The target is an OB-fold protein from Mannheimia sp. HC-2023.

Target sequence: MKKIILSSLVLFTSLAHAGQDAKTAWQTLQNQSANMQKVQISGVVANTEISKCLTPVIYLSDSANGKRYIACVLPRTQSWSLDSYQKGQSLNVSGDYYGFLGGAVVLKNCQVKN

Starting minibinder, 81 residues: NAKEKAEKELYEALESGAEAIEKGKASPDSIFIQIIYFADDLGIDRKSTKRVVEEYARDYRKEHKNPKVEELFALLLKELN

Backbone model:
């Protein structure tokens, strides 16, 4: 029995310039099993939370005062960079879909692209 | 020994999270996400995570009383059940 090489048919290169908006990604991903698939999401910073003993998180929404649709979890080594992001700022982020937790789509190893 | 170190780190993360909630710097929902993520990142199984949360909650209640931190404990224990 031979394995089929399906990965060669995946066309990821066409997605480099556009992230899915945070609300649409939230609606779509919450119904999928977390599989660490790489996603790119556009959204507005609703909050940044800094805990020196915890992982830094940027919350993205469709507006500054919107629901926290996306939890962009940065590497711990980047906790200093949270000062660079302000409520209301538009960001494009990339990360691995870790899971749906606390009503939010959580991205692991999240990176700000813009 | 590695397990004991990881559980101590989780305990310390709970302390930091509770303090952030008490100071109004973070919400219980946000700290909940961070604790579950951190416990998993440390490789701590769900039973052990639950035990550490229960231990911290007992210790917290000896010296502190904060409804928002109790919300954190409720969220964590519901998830870890």
């Amino acid at each position: 029995m031979k394995k089929i090489i399906l990965s060669s048919l995946v066309l990821f290169t066409s997605l480099a310039h556009a992230g899915q908006d945070a609300k649409t990604a939230w609606q779509t991903l919450q119904n999928q099993s977390a599989n660490m698939q790489k996603v790119q999401i556009s959204g507005v910073v609703a909050n940044t939370e800094i805990s020196k003993c915890l992982t830094p998180v940027i919350y993205l929404s469709d507006s500054a005062n919107g629901k926290r649709y996306i939890a962009c979890v940065l590497p711990r080594t980047q906790s200093w960079s949270l000062d660079s992001y302000q409520k209301g700022q538009s960001l494009n982020v990339s990360g691995d879909y870790y899971g749906f937790l606390g009503g939010a789509v959580v991205l692991k190893n999240c990176q700000v692209k813009n | 020994n590695a397990k004991e170190k990881a559980e101590k780190e989780l305990y310390e993360a709970l302390e930091s999270g509770a303090e952030a909630i008490e100071k109004g710097k973070a919400s219980p929902d946000s700290i909940f996400i961070q604790i579950i993520y951190f416990a998993d990142d440390l490789g701590i199984d769900r039973k052990s995570t639950k035990r550490v949360v229960e231990e911290y909650a007992r210790d917290y209640r000896k010296e502190h009383k904060n409804p928002k931190v109790e919300e954190l404990f409720a969220l964590l224990l519901k998830e870890l059940n």

The site is a set of strands bordered by loops. The strands present nonpolar and aromatic side chains (V57, Y59, A71, V73, Y98, L101, V106) along with the charged E49 and K108, and the loops contribute I50, S51, C53, L54, T55, R76 and G102. All structures here are models, and every stated effect on binding comes from a calculation on the interface rather than from a measurement.

The starting binder meets this site mainly through helix 2. Its S30 hydrogen-bonds to target E49 and Y59, its F32, I33 and I36 gather around target L101, and its Y37 lies against target V73, Y98 and K108. This is the first working design, and each variant is built on and compared with the working design of the moment.

Q34L, in helix 2, is predicted to leave binding about the same. Leucine rests against target L54 and V57 just as glutamine does, and an added hydrogen bond from binder S30 to target R68 brings no clear benefit. Q34 stays.

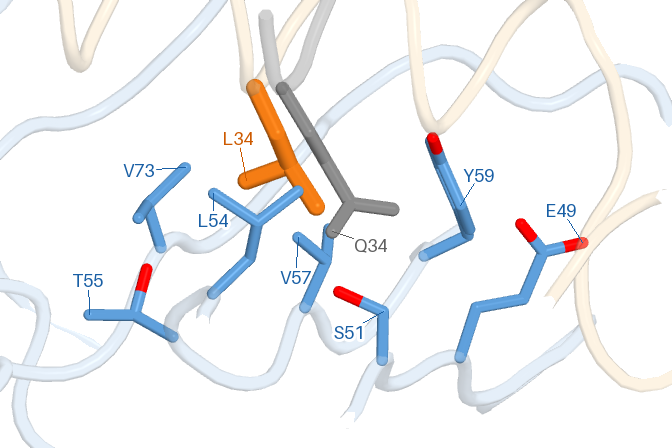
Q34L near target L54 and V57, with the old side chain in gray, the new one in orange and target residues in blue. Here and below, any dashes link polar atoms that lie close in one sampled model; some don't hold up in repeat predictions, and the text doesn't count them.

The loop mutation A26K is predicted to impair binding severely and is dropped. The alanine only grazes target E49, and with lysine the binder cannot be placed reliably, so there are no new contacts to explain the loss.

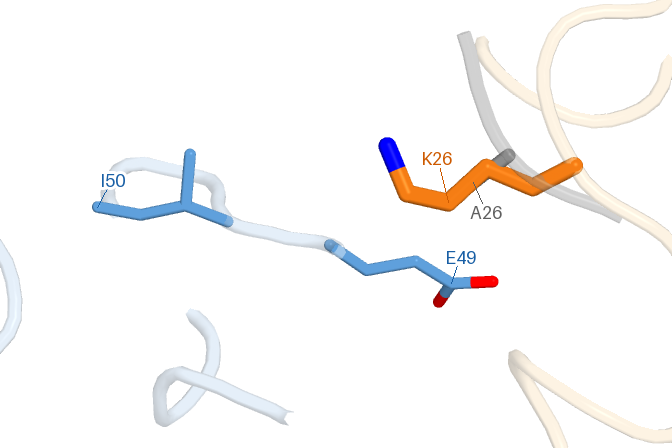
A26K beside target E49 and I50.

With F32L, in helix 2, binding is predicted to improve. Phenylalanine covers target L101 and G102, whereas leucine just brushes G102. Binder D29 now meets target G102 and binder I33 reaches target V106, although binder S27 loses its hydrogen bond to target R68. The smaller side chain may let the helix settle more snugly. This variant becomes the working design.

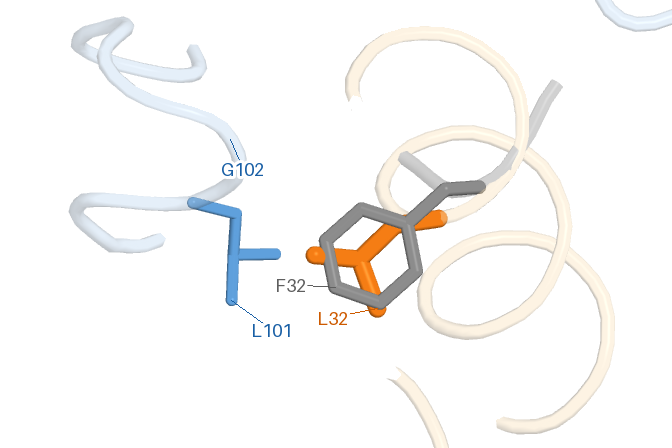
F32L with target L101 and G102.

K3E, in helix 1, makes no appreciable difference to predicted binding and is not kept. Neither side chain stays in contact with the target, and a contact gained between binder F38 and target L54 has no evident effect.

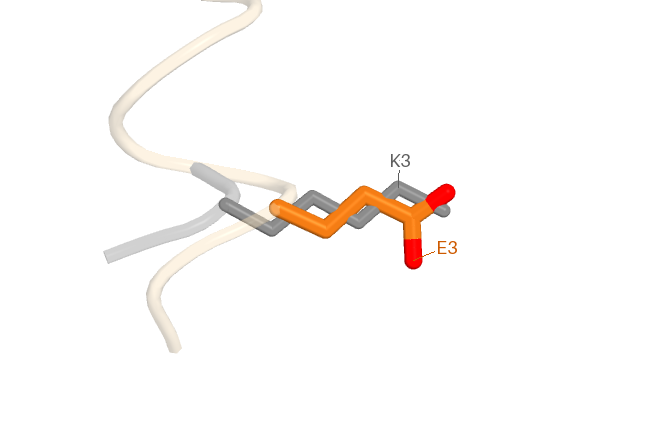
K3E, with no target residue near enough to draw.

I36M, in helix 2, is predicted to impair binding. Isoleucine sits firmly against target L101, while methionine only skims Y98 and L101. Looser packing in this setting is the likely cost, even though binder F38 again picks up target L54. The variant is set aside.

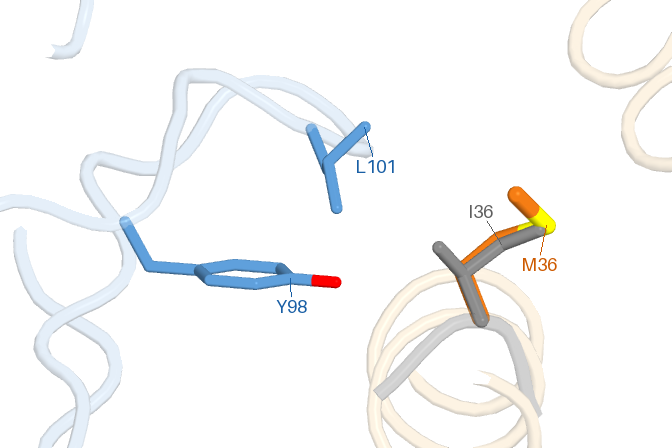
I36M next to target Y98 and L101.

Q34L, now made alongside L32, is predicted to impair binding and is rejected. In this working design the glutamine hydrogen-bonds to target E49 and S51. Leucine offers only a nonpolar contact with target V57, and binder S30 loses its hydrogen bond to target Y59. The earlier Q34L had no such bonds to break, which may be why the same mutation fares differently.

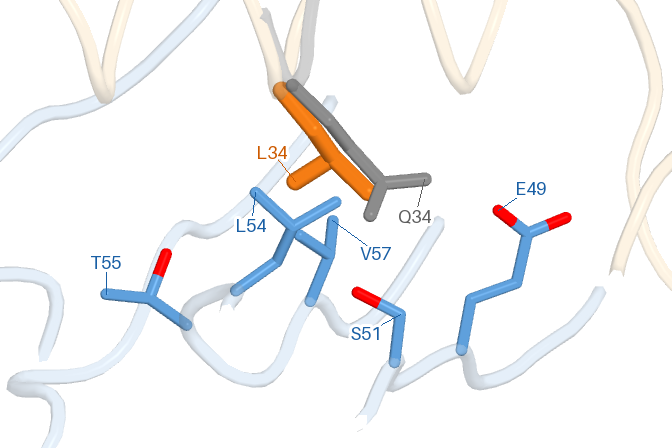
Q34L among target E49, S51 and V57.

Together, E15K, A26T and L32R are predicted to impair binding greatly, and none is kept. Beforehand, binder E15 in helix 1 has no lasting target contact, and A26 and L32 lightly touch target E49 and G102, respectively. The variant yields no dependable model of the complex, so the cause remains open.

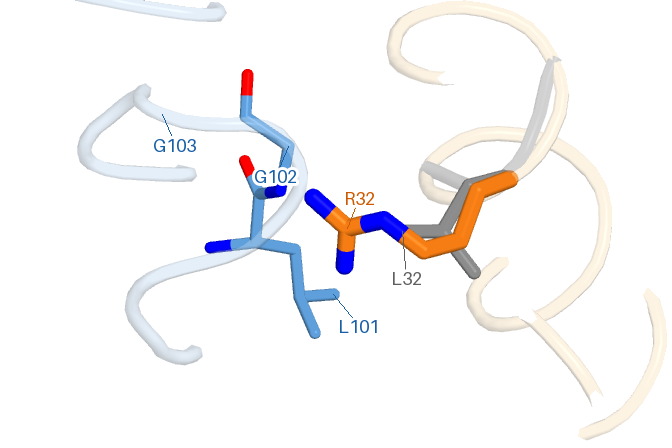
L32R near target L101, G102 and G103, with the variant laid onto the earlier design's pose.

Y37V, in helix 2, is predicted to improve binding greatly. Tyrosine spans target T55, V73, Y98 and K108, and valine retains only Y98 and K108. However, binder I36 gains contact with target Y98, and binder D41 forms a salt bridge with target K108. Removing the bulky ring plausibly lets these neighbors approach. V37 enters the working design.

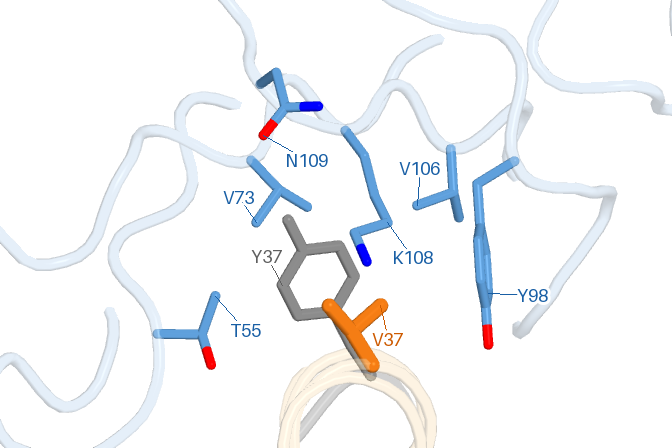
Y37V among target T55, V73, Y98 and K108.

Combining S30L, I31K and I33V in helix 2 is predicted to impair binding sharply. L30 trades serine's hydrogen bond to target Y59 for nonpolar contact with V57 and Y59, and K31 remains at the margin, near target S51 and L54. V33 keeps target V106 but loses isoleucine's contacts with Y59 and L101. Elsewhere, binder D29 leaves target G102 for a salt bridge with R68, and binder Q34 bonds to the backbone of target T55. The shortened residue 33 is a plausible cause, though it is not isolated. The set is discarded.

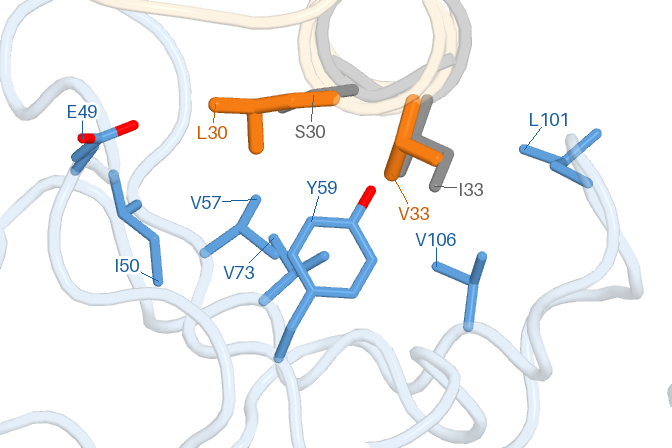
I33V and S30L with target V57, Y59, L101 and V106.

I33D alone is predicted to impair binding drastically. Isoleucine nestles among target Y59, L101 and V106, and with aspartate no trustworthy bound arrangement emerges. Burying a charge in this hydrophobic patch is probably costly. I33 stays.

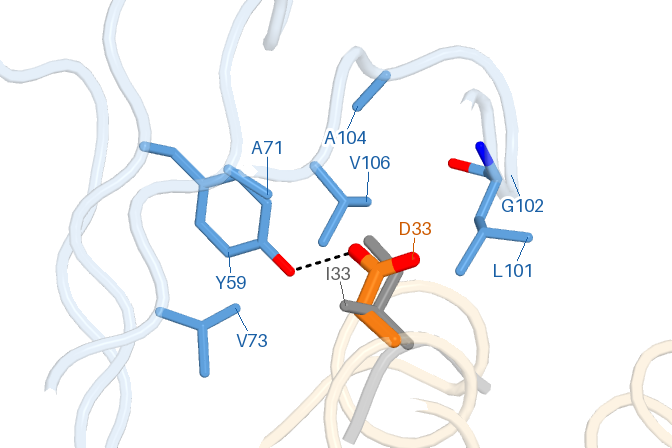
I33D facing target Y59, L101 and V106.

E15K by itself leaves predicted binding essentially unchanged and is not adopted. Neither residue engages the target. This suggests that the earlier loss with E15K, A26T and L32R owes more to one or both of the other mutations.

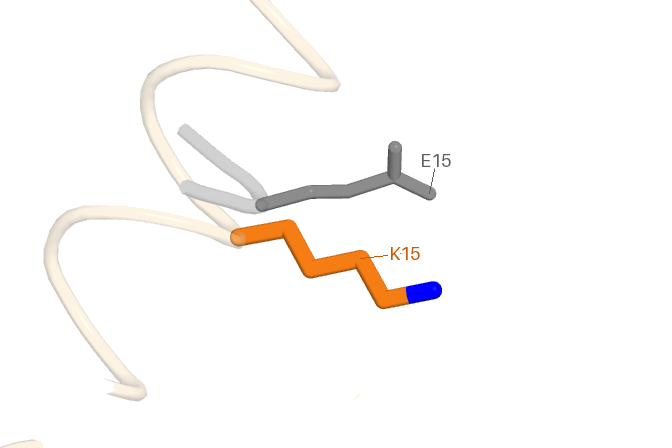
E15K, with no target residue within drawing range.

S30L, I36M and E79Q are jointly predicted to improve binding. L30 gives up the hydrogen bond to target Y59 and lies across E49, V57 and Y59. M36 keeps target L101 and exchanges packing against Y98 for a backbone hydrogen bond to it. Residue 79, in helix 4, contacts target L101 before and after, and binder Q34 gains a hydrogen bond to the backbone of target T55. No single mutation can take the credit, especially as I36M alone was unfavorable in an earlier design. All three pass into the working design.

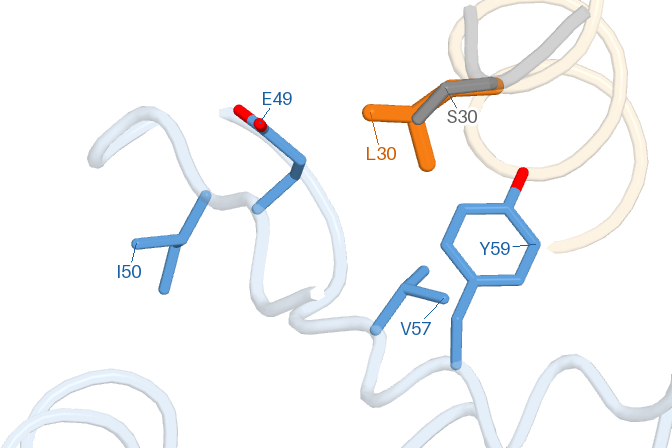
S30L with target E49, V57 and Y59.

The variant carrying E9M, L30F and V37T is predicted to impair binding heavily and is dropped. M9, in helix 1, gains a faint contact with target R76. F30 keeps target E49 and Y59 but loses V57. T37 meets the same V73, Y98 and K108 as valine, while bringing a hydroxyl into largely nonpolar surroundings. Either helix 2 mutation could be responsible.

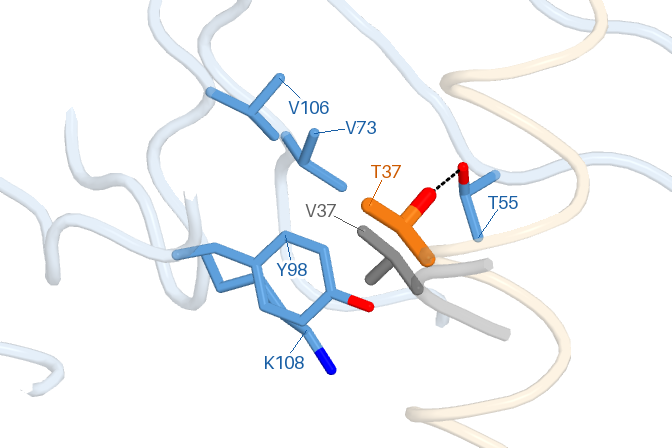
V37T against target V73, Y98 and K108.

L30W is predicted to impair binding by a wide margin. Tryptophan contacts target Y59 and R68, abandoning leucine's hold on E49 and V57, and binder M36 loses its backbone hydrogen bond to target Y98. As with phenylalanine, the ring seems unable to fit where leucine does. L30 remains.

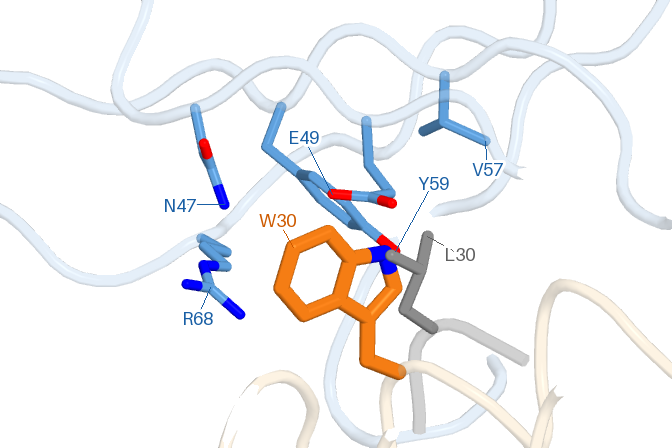
L30W near target E49, V57, Y59 and R68.

I31L is predicted to impair binding, so isoleucine is retained. Both side chains make only glancing contact with target L54, and the contacts do not account for the difference.

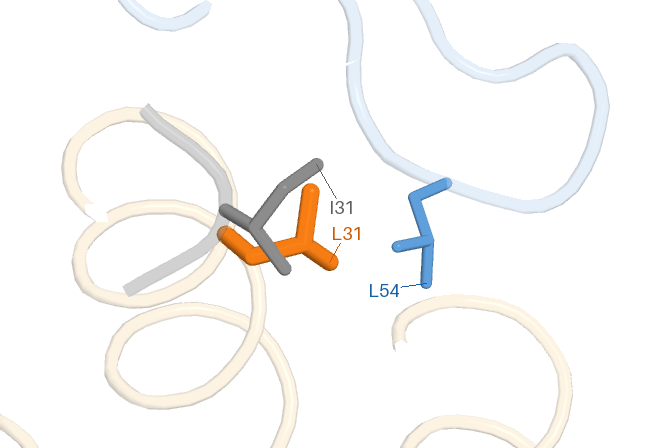
I31L beside target L54.

For I35T, also in helix 2, predicted binding holds about level. Isoleucine's marginal contact with target L54 disappears, apparently at little cost. The working design is unchanged.

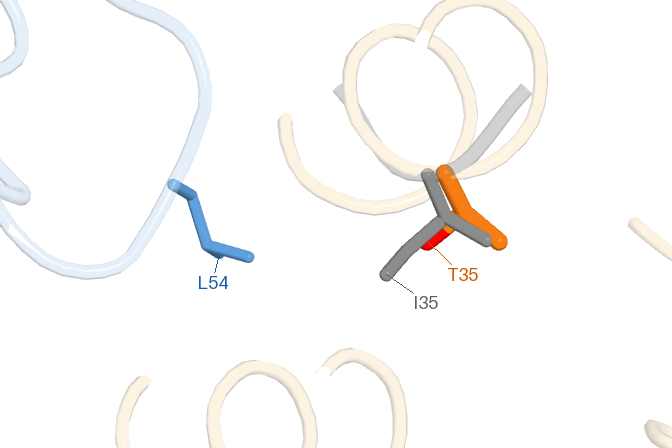
I35T and target L54.

I33L is predicted to impair binding strongly. Leucine still meets target L101 and V106, but binder L30 shifts from target E49 to I50 and binder V37 loses target V73. Moving the branch point of the side chain may disturb the seating of the whole helix. I33 is kept.

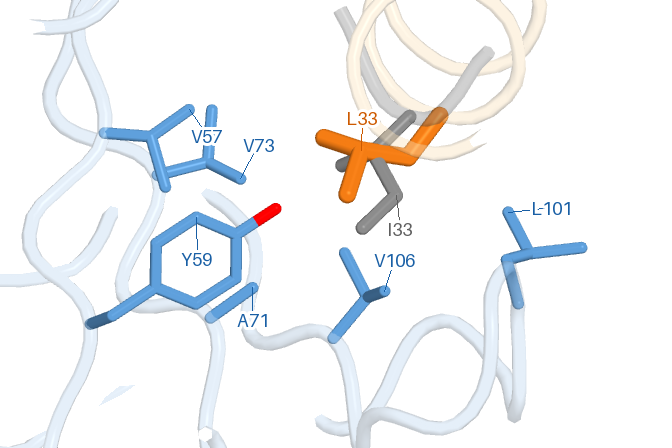
I33L among target Y59, V73, L101 and V106.

K3E, Q34E and S48T in combination are predicted to impair binding severely and are rejected. Binder positions 3 and 48, the latter in helix 3, have no persistent target contact in either form. Q34 lies against target L54 and V57 and bonds to the T55 backbone, whereas E34 contacts and hydrogen-bonds to target S51, close to the negatively charged E49. Repulsion and the lost glutamine contacts are the likeliest explanation, though Q34E is not tested alone.

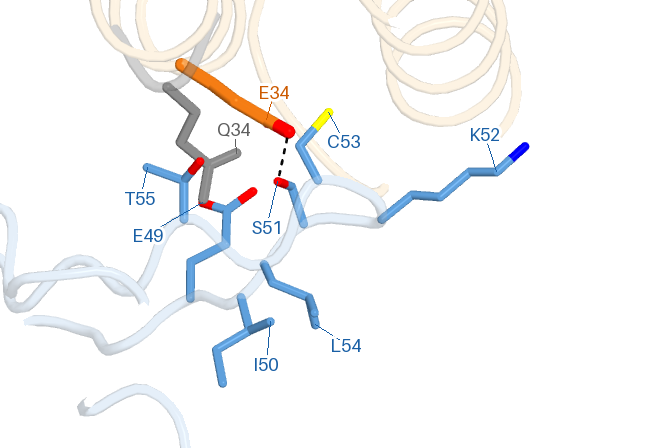
Q34E near target E49, S51, L54 and T55.

D29H, in helix 2, is predicted to impair binding and is not carried forward. Both residues rest against target G102, which leaves the loss unexplained.

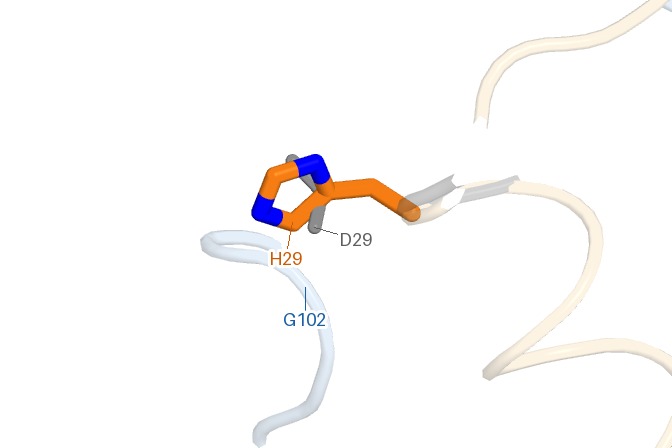
D29H beside target G102.

The best design overall carries S30L, F32L, I36M, Y37V and E79Q. Together these are predicted to improve binding greatly over the start, and the interface is modelled with confidence.

Final sequence: NAKEKAEKELYEALESGAEAIEKGKASPDLILIQIMVFADDLGIDRKSTKRVVEEYARDYRKEHKNPKVEELFALLLKQLN

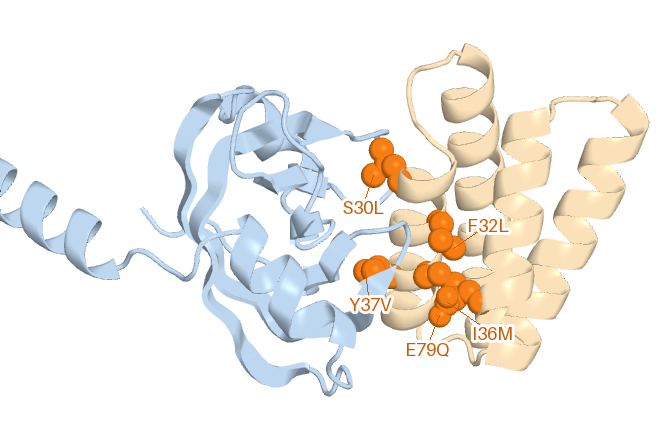
The whole final complex, with the target in pale blue, the binder in pale orange and side chains that differ from the start as orange spheres.

The predictions favor a binder whose helix 2 lays modestly sized aliphatic side chains on the target's strands: leucine at 30 across E49, V57 and Y59, isoleucine specifically at 33 against L101 and V106, and valine at 37 against V73, Y98 and K108. Leucine is preferred to phenylalanine at 32. Position 36 supplies a hydrophobic contact with target L101, with methionine favored only in the company of S30L and E79Q. Polar binder residues complete the interface: a neutral Q34 bonds to the backbone of target T55, and D40 and D41 form salt bridges with target K108. Binder D29 and I31 are preferred to the replacements tried, for reasons that are unclear, while positions 3, 15 and 35 tolerate theirs.

The predictions argue against aromatic bulk at 30 or 37, a charged or reshaped side chain at 33, and lysine at 26. On the weaker evidence of a combined variant, they also disfavor an acid at 34, next to target E49.